# Designing a minibinder against flatworm ribosomal protein uS9

The target is uS9, a protein of the small ribosomal subunit, from Platyhelminthes (flatworms). The site is a mostly helical surface where hydrophobic side chains lie among charged and polar ones.

Target sequence: MSTKKPYVQVFGRKKTATAVAHCKAGSGMIRVNGRPLELLQPKPLLPKVLEPISLIGEDRFKHLDIRIRVSGGGRVAQVYAVRQALAKAVIAFHQKFVDEYSRKMFKDTLTLFDKTLVVADPRRCEPKKFGGPGARARYQKSYR

Starting binder sequence: SEEERLRRRVRELKLIAERLRREFKSKELGPKAEKIIAAVKRFDARVNEVIGKPAVSKKDVIKLLRMRIDIQELKAKYLAEQ

Predicted starting complex, target first:
Amino acid sequence: MSTKKPYVQVFGRKKTATAVAHCKAGSGMIRVNGRPLELLQPKPLLPKVLEPISLIGEDRFKHLDIRIRVSGGGRVAQVYAVRQALAKAVIAFHQKFVDEYSRKMFKDTLTLFDKTLVVADPRRCEPKKFGGPGARARYQKSYR
Amino acid sequence: SEEERLRRRVRELKLIAERLRREFKSKELGPKAEKIIAAVKRFDARVNEVIGKPAVSKKDVIKLLRMRIDIQELKAKYLAEQ
């Protein structure tokens, strides 16, 4: 059981698109639905997907094999789901197999750049946090 | 707006640069600390350059964040070799 090569599994989401990333120690291979990451369409959004790699550094991805399966949503939503899955994979791998300092550093850096790399888009998900049932159900932003 | 968000990020990075300069001022005199001190000075200078620009780009912020990661990596290596 504990003698298997370590891996992590994480999820990225945008709208109805869901990306599942399997990340393990390896040689720097990153594939999306069986194809190299560099071939991801739409091509104008490829730099967006590469942002986590640019922020963390290619050297840190050279030790990882990441396989991503993405489904649901539209082409743009899938790109963002993959983008989030990549960011989460690096954080989770370092949390489980390296150290907490590295995990915190990468999480803080990615969050400082773009919070949606780590958490769901706040504008999509949580207007109800301010106006849910009971005290949360009302329009709390203007109330206080 | 996106420009206000980017400027906020640069101001946050300025505070980080100031903390790093205080941390590595004259307390870290060993030869291995010279690389960290130089990297921190370069980072602080680059943050100041970006603050002075009329418009801050996303690429500016990415570059600064990358420099911060490099400094943290140097710190970790330095501490491990103490």
């Amino acid at each position: 059981m504990s003698t298997k090569k370590p891996y992590v599994q994480v999820f990225g989401r945008k709208k109805t698109a869901t990306a599942v990333a399997h990340c393990k120690a390896g040689s720097g291979m990153i594939r999306v639905n069986g194809r190299p990451l560099e071939l991801l369409q739409p091509k104008p959004l490829l730099p967006k997907v590469l942002e986590p790699i640019s922020l963390i550094g290619e050297d840190r991805f050279k030790h990882l094999d990441i396989r991503i399966r993405v489904s649901g949503g539209g082409r743009v939503a899938q790109v963002y789901a993959v983008r989030q899955a990549l960011a989460k994979a690096v954080i989770a791998f370092h949390q489980k197999f390296v150290d907490e300092y590295s995990r915190k550093m990468f999480k803080d850096t990615l969050t400082l750049f773009d919070k949606t790399l780590v958490v769901a888009d706040p504008r999509r998900c949580e207007p109800k946090k301010f106006g849910g049932p009971g005290a949360r159900a009302r329009y709390q932003k203007s109330y206080r | 707006s996106e420009e206000e968000r980017l400027r906020r990020r640069v101001r946050e990075l300025k505070l980080i640069a100031e903390r790093l300069r205080r941390e590595f001022k004259s307390k870290e005199l060993g030869p291995k600390a010279e690389k960290i001190i130089a990297a921190v000075k370069r980072f602080d200078a680059r943050v100041n350059e970006v603050i002075g620009k009329p418009a801050v780009s996303k690429k500016d912020v990415i570059k600064l964040l990358r420099m911060r990661i490099d400094i943290q990596e140097l710190k970790a290596k330095y501490l491990a070799e103490q």

The binder is an 82-residue helical miniprotein that initially cannot be placed on the target with confidence. All structures and outcomes here are computed predictions, not measurements.

## The middle of helix 3 and its neighbours

What does L65F, in the binder's helix 3, do?

Result: It is predicted to boost binding greatly. The binder now takes a defined position, with Phe65 against the target's Leu55, Thr109, Leu112 and Phe113. The flat ring probably fills this largely hydrophobic patch better than leucine. This mutant becomes the best design so far.

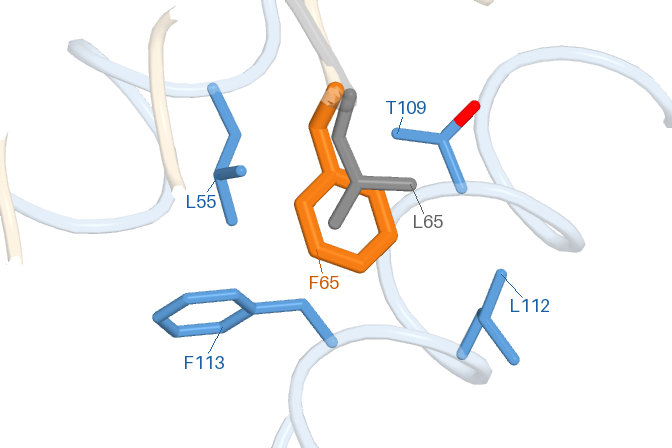
L65F, with the old side chain in gray, the new in orange, and target residues Leu55, Thr109, Leu112 and Phe113 in blue. Throughout, dashed lines are the polar contacts of just the one model drawn; some don't hold up in repeat predictions, and the text doesn't count them.

What if R5Q in helix 1 is combined with R68L, I69N and A76D in helix 3?

Result: Predicted binding is sharply diminished, and no reliable complex emerges. Binder Ile69 had rested on the target's Ile56, Met105 and Thr109, and Ala76 on its Tyr101, so polar replacements may spoil that packing. Binder Arg68 had only grazed the target, and Arg5 lay near its like-charged Lys48. No single mutation can be blamed.

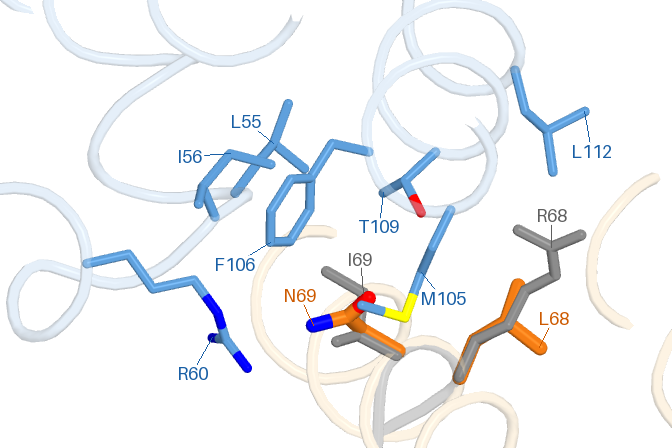
I69N and R68L, overlaid on the earlier pose, near target Ile56, Met105, Thr109 and Leu112.

How does R9K in helix 1 fare?

Result: This mutation is predicted to diminish binding. Lysine lies against target Phe113 as arginine did, but its hydrogen bond moves from the backbone of Leu112 to that of Phe113. Other contacts shift too, some seemingly for the better, leaving the decline unexplained.

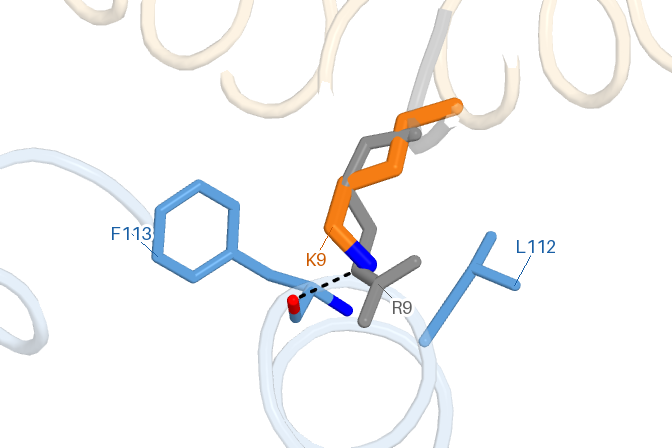
R9K beside target Leu112 and Phe113.

What happens with F65M?

Result: Binding is expected to diminish greatly, and the binder's placement becomes uncertain. Flexible methionine may be a poor substitute for the rigid ring that met the target's Leu55, Thr109, Leu112 and Phe113.

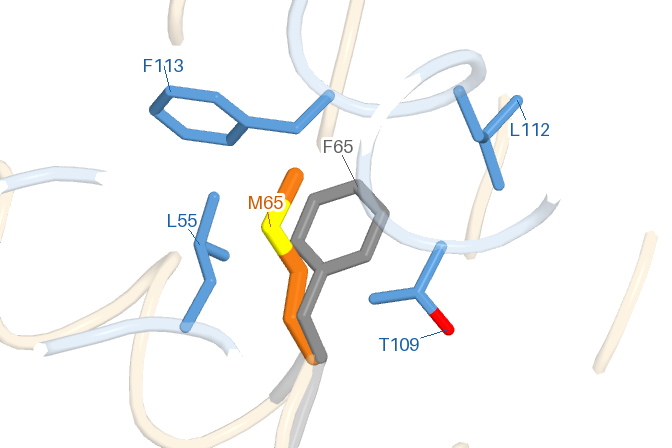
F65M, overlaid on the earlier pose, with target Leu55, Thr109, Leu112 and Phe113.

What about K58R, near the start of helix 3?

Result: The prediction is diminished binding. Arginine retains the salt bridge to target Glu51 and the contact with Phe113, but stops packing against Glu51. It also comes close to the target's Lys48, which may repel it.

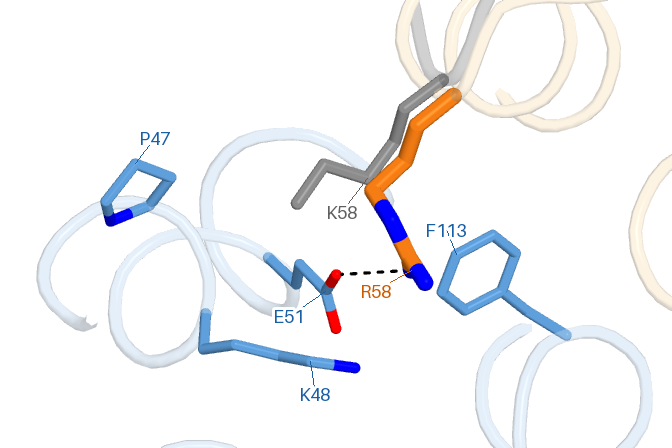
K58R among target Pro47, Lys48, Glu51 and Phe113.

## Helix 3 at positions 65 to 69

What does I69L, one turn from the binder's Phe65, change?

Result: It is predicted to boost binding. Leucine keeps the target's Ile56 and Met105 as neighbours and trades Thr109 for Arg60 and Phe106, suggesting that a side chain branching farther from the backbone fits better. Salt bridges also appear from binder Arg5 to target Asp114 and from binder Asp70 to target Arg60. The best design so far now carries L65F and I69L.

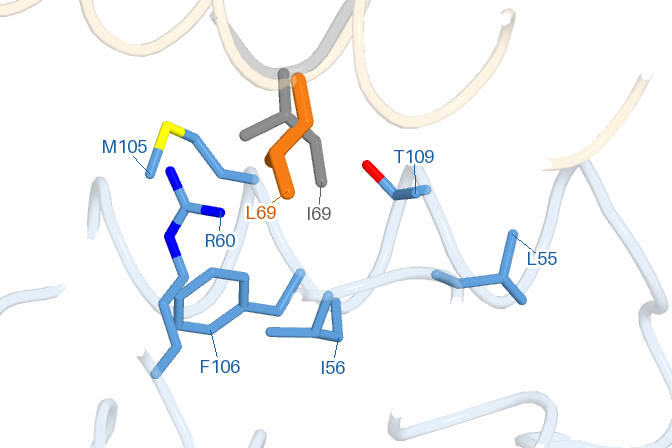
I69L with target Ile56, Arg60, Met105, Phe106 and Thr109.

How does F65Y compare?

Result: Modelled binding diminishes steeply. Tyrosine touches the same target residues and adds a hydrogen bond to the backbone of Leu112, while binder Arg5 loses its salt bridge. The new bond may not repay the cost of putting a hydroxyl into a hydrophobic patch.

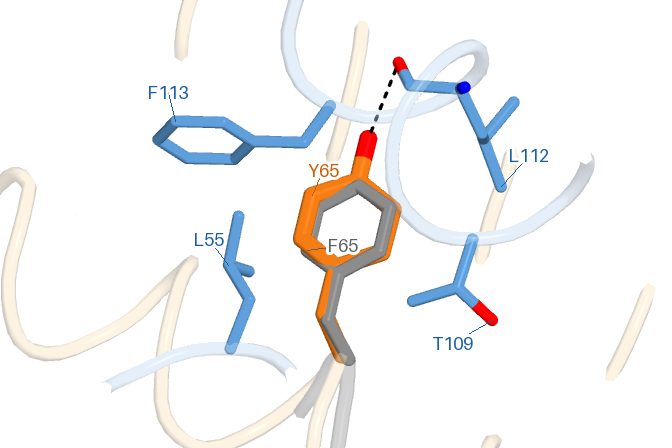
F65Y facing target Leu55, Thr109, Leu112 and Phe113.

What is the effect of R68Q?

Result: The mutation is predicted to diminish binding greatly. Arginine leaned on target Leu112, whereas the shorter glutamine only brushes Thr109. Lost packing may matter in this setting, although binder Glu73 gains a contact with target Met105.

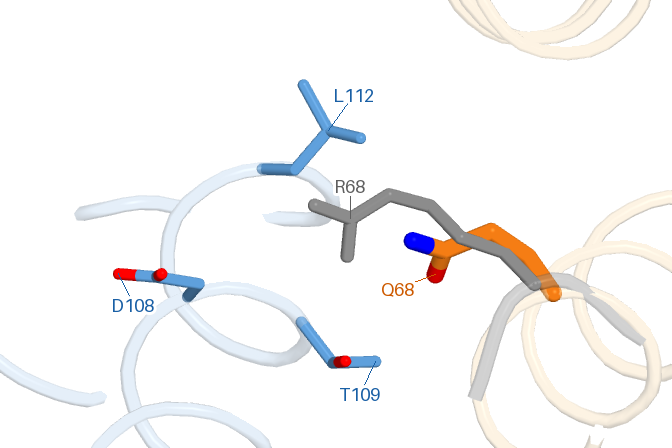
R68Q near target Asp108, Thr109 and Leu112.

And R68M?

Result: Here too predicted binding is diminished, though less severely. Methionine rests against target Thr109 instead of Leu112, perhaps replacing part of the packing that arginine supplied.

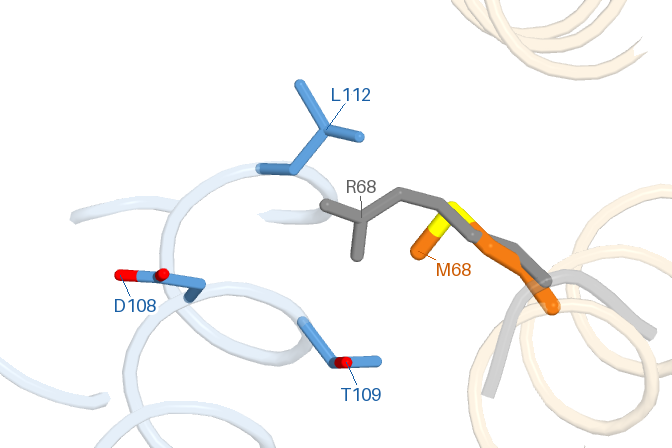
R68M near target Asp108, Thr109 and Leu112.

What does F65L do with the binder's Leu69 in place?

Result: Restoring leucine is expected to diminish binding sharply. It reaches the same target residues as the ring, but binder Arg9 and Val61 stop packing against target Phe113, and binder Arg5 loses its salt bridge. The ring may help seat the surrounding interface.

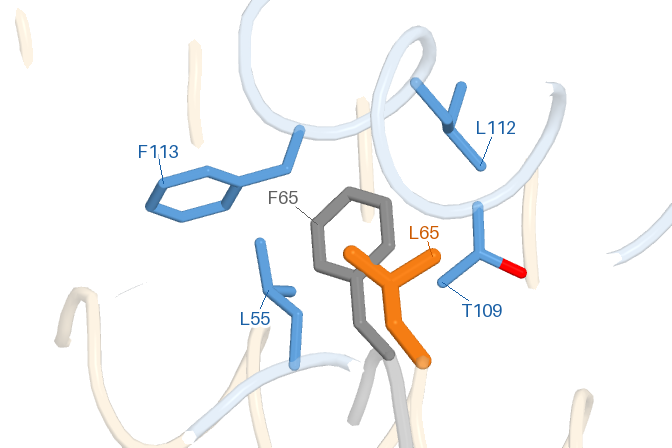
F65L with target Leu55, Thr109, Leu112 and Phe113.

## Helix 1 and the adjoining edge of helix 3

What comes of R9K, E12K and I16V in helix 1, together with R68Q?

Result: The combination is predicted to boost binding. Binder Gln68 gives up arginine's contact with target Leu112 and hydrogen-bonds to Thr109, while binder Lys9 bonds to the backbone of Phe113 rather than Leu112. Like their predecessors, Lys12 lies against target Leu112 and Val16 just skims it. The Arg5 salt bridge is lost, as are the contacts of binder Ile62 with target Phe113 and binder Phe65 with target Thr109.

R9K and R68Q each fared worse alone, so context appears to matter, and no one mutation can take the credit. All four join the best design so far.

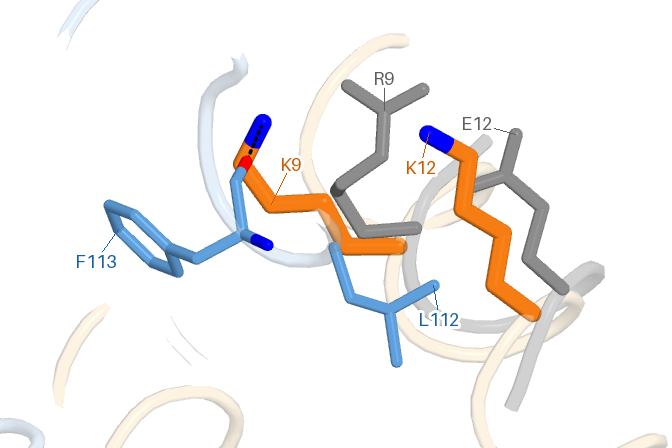
R9K and E12K beside target Leu112 and Phe113.

## The binding face along helix 3

How do I62Y, F65I, Q68Y and K75I fare together?

Result: They are predicted to diminish binding greatly, leaving no trustworthy placement. The binder loses its Phe65 ring and Gln68 amide, and a bulky tyrosine replaces Ile62, which sat against target Ser54 and Leu55. Binder Lys75 had scarcely reached target Tyr101. Losing the ring is a plausible cause, but the effects cannot be separated.

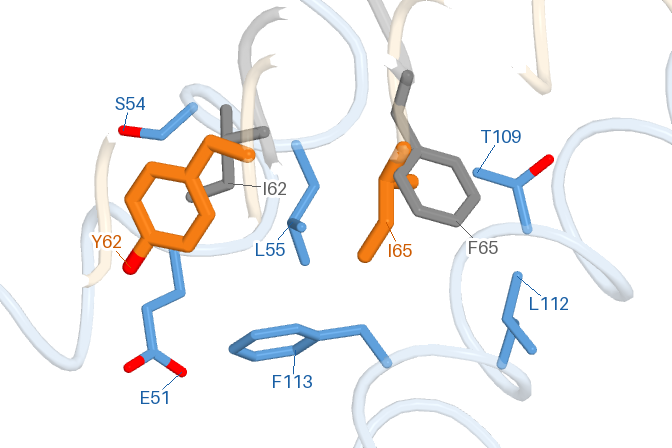
F65I and I62Y with target Ser54, Leu55, Leu112 and Phe113.

What about K9I, I62W, L69E and E73A?

Result: Computed binding is greatly diminished, and the complex is no longer well defined. L69E puts a charge where leucine met the target's hydrophobic Ile56, Met105 and Phe106. E73A removes a salt bridge to target Arg60, K9I removes the hydrogen bond to target Phe113, and I62W adds bulk by target Leu55. Any of these could contribute.

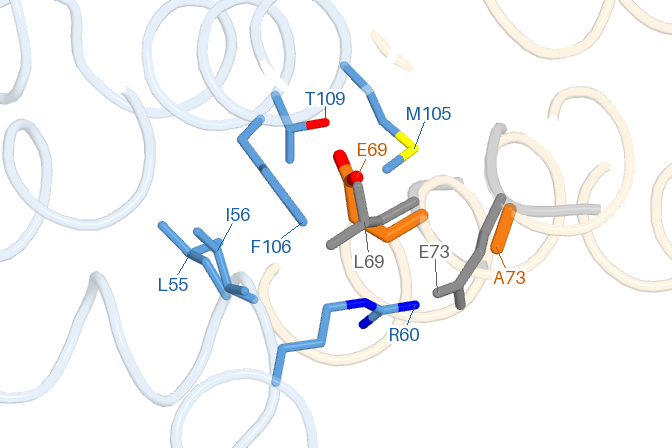
L69E and E73A, overlaid on the earlier pose, with target Ile56, Arg60, Met105 and Phe106.

What does F65M do in the present background?

Result: Again, it is predicted to diminish binding strongly. Methionine meets target Leu55, Leu112 and Phe113 as the ring did, though perhaps less snugly. Elsewhere, binder Lys58 moves near the target's like-charged Lys48, and binder Gln72 loses a backbone hydrogen bond with target Tyr101.

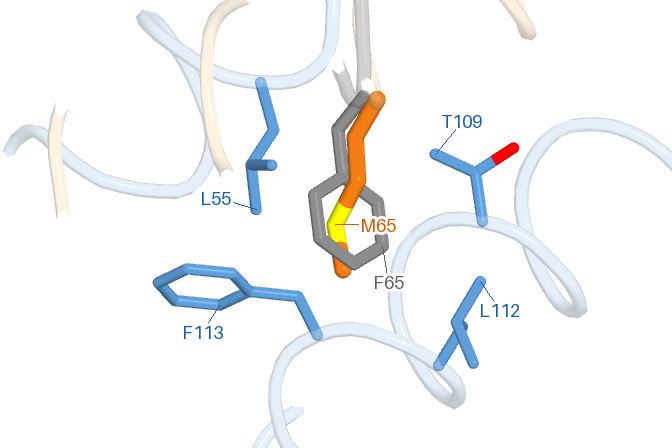
F65M facing target Leu55, Thr109, Leu112 and Phe113.

What follows from F65L, R66V, Q68L and Q72A?

Result: Predicted binding diminishes sharply, and the binder finds no dependable position. Besides the ring, this mutant gives up the hydrogen bonds from binder Arg66, Gln68 and Gln72 to the target's Ser54 backbone, Thr109 and Tyr101, respectively. F65L alone was already costly, so the share due to these polar losses is unknown.

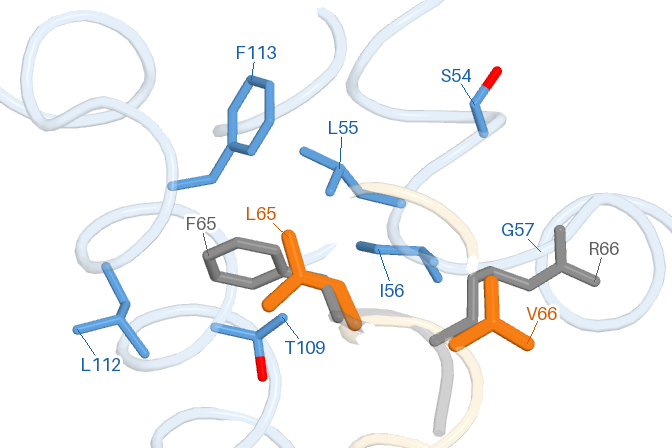
R66V and F65L, overlaid on the earlier pose, with target Ser54, Leu55, Gly57, Leu112 and Phe113.

How does F65W fare?

Result: It is expected to diminish binding greatly, and no convincing complex is modelled. Tryptophan may be too large for the space phenylalanine occupies among target Leu55, Leu112 and Phe113.

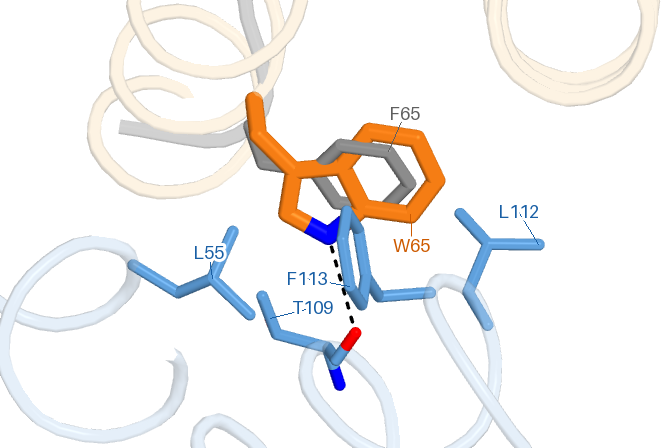
F65W with target Leu55, Thr109, Leu112 and Phe113.

## The whole interface

The best design overall carries R9K, E12K, I16V, L65F, R68Q and I69L. Its interface is modelled with confidence, and its predicted binding is far better than at the start.

Final binder sequence: SEEERLRRKVRKLKLVAERLRREFKSKELGPKAEKIIAAVKRFDARVNEVIGKPAVSKKDVIKLFRMQLDIQELKAKYLAEQ

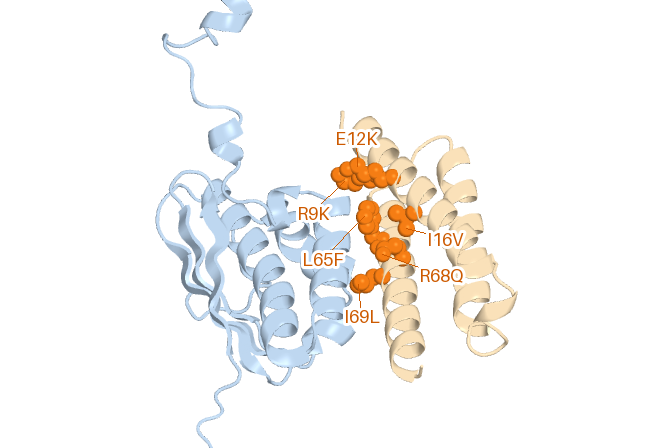
The final complex, with the target in pale blue, the binder in pale orange, and side chains that differ from the start as orange spheres.

The predictions favor a hydrophobic centre on helix 3. Above all, they favor phenylalanine at binder position 65, against the target's Leu55, Leu112 and Phe113. Leucine is preferred to isoleucine at 69, where it meets the target's Ile56, Arg60, Met105 and Phe106. Binder Ile62 and Ala76 extend the packing along the helix.

Polar side chains surround this centre, though most are not tested singly. Binder Lys58 pairs with target Glu51, and binder Asp70 and Glu73 with target Arg60. The binder's Arg66, Gln68 and Gln72 supply hydrogen bonds, while its Lys9 and Lys12 cover target Phe113 and Leu112. Lys9 and Gln68 are favored only in the combination that includes Lys12 and Val16.

The predictions argue against leucine, methionine, tyrosine or tryptophan at 65, against arginine at 58 and, less certainly, against polar or charged residues at 69. On this surface, even a similar side chain that touches the same neighbours can be a poor substitute.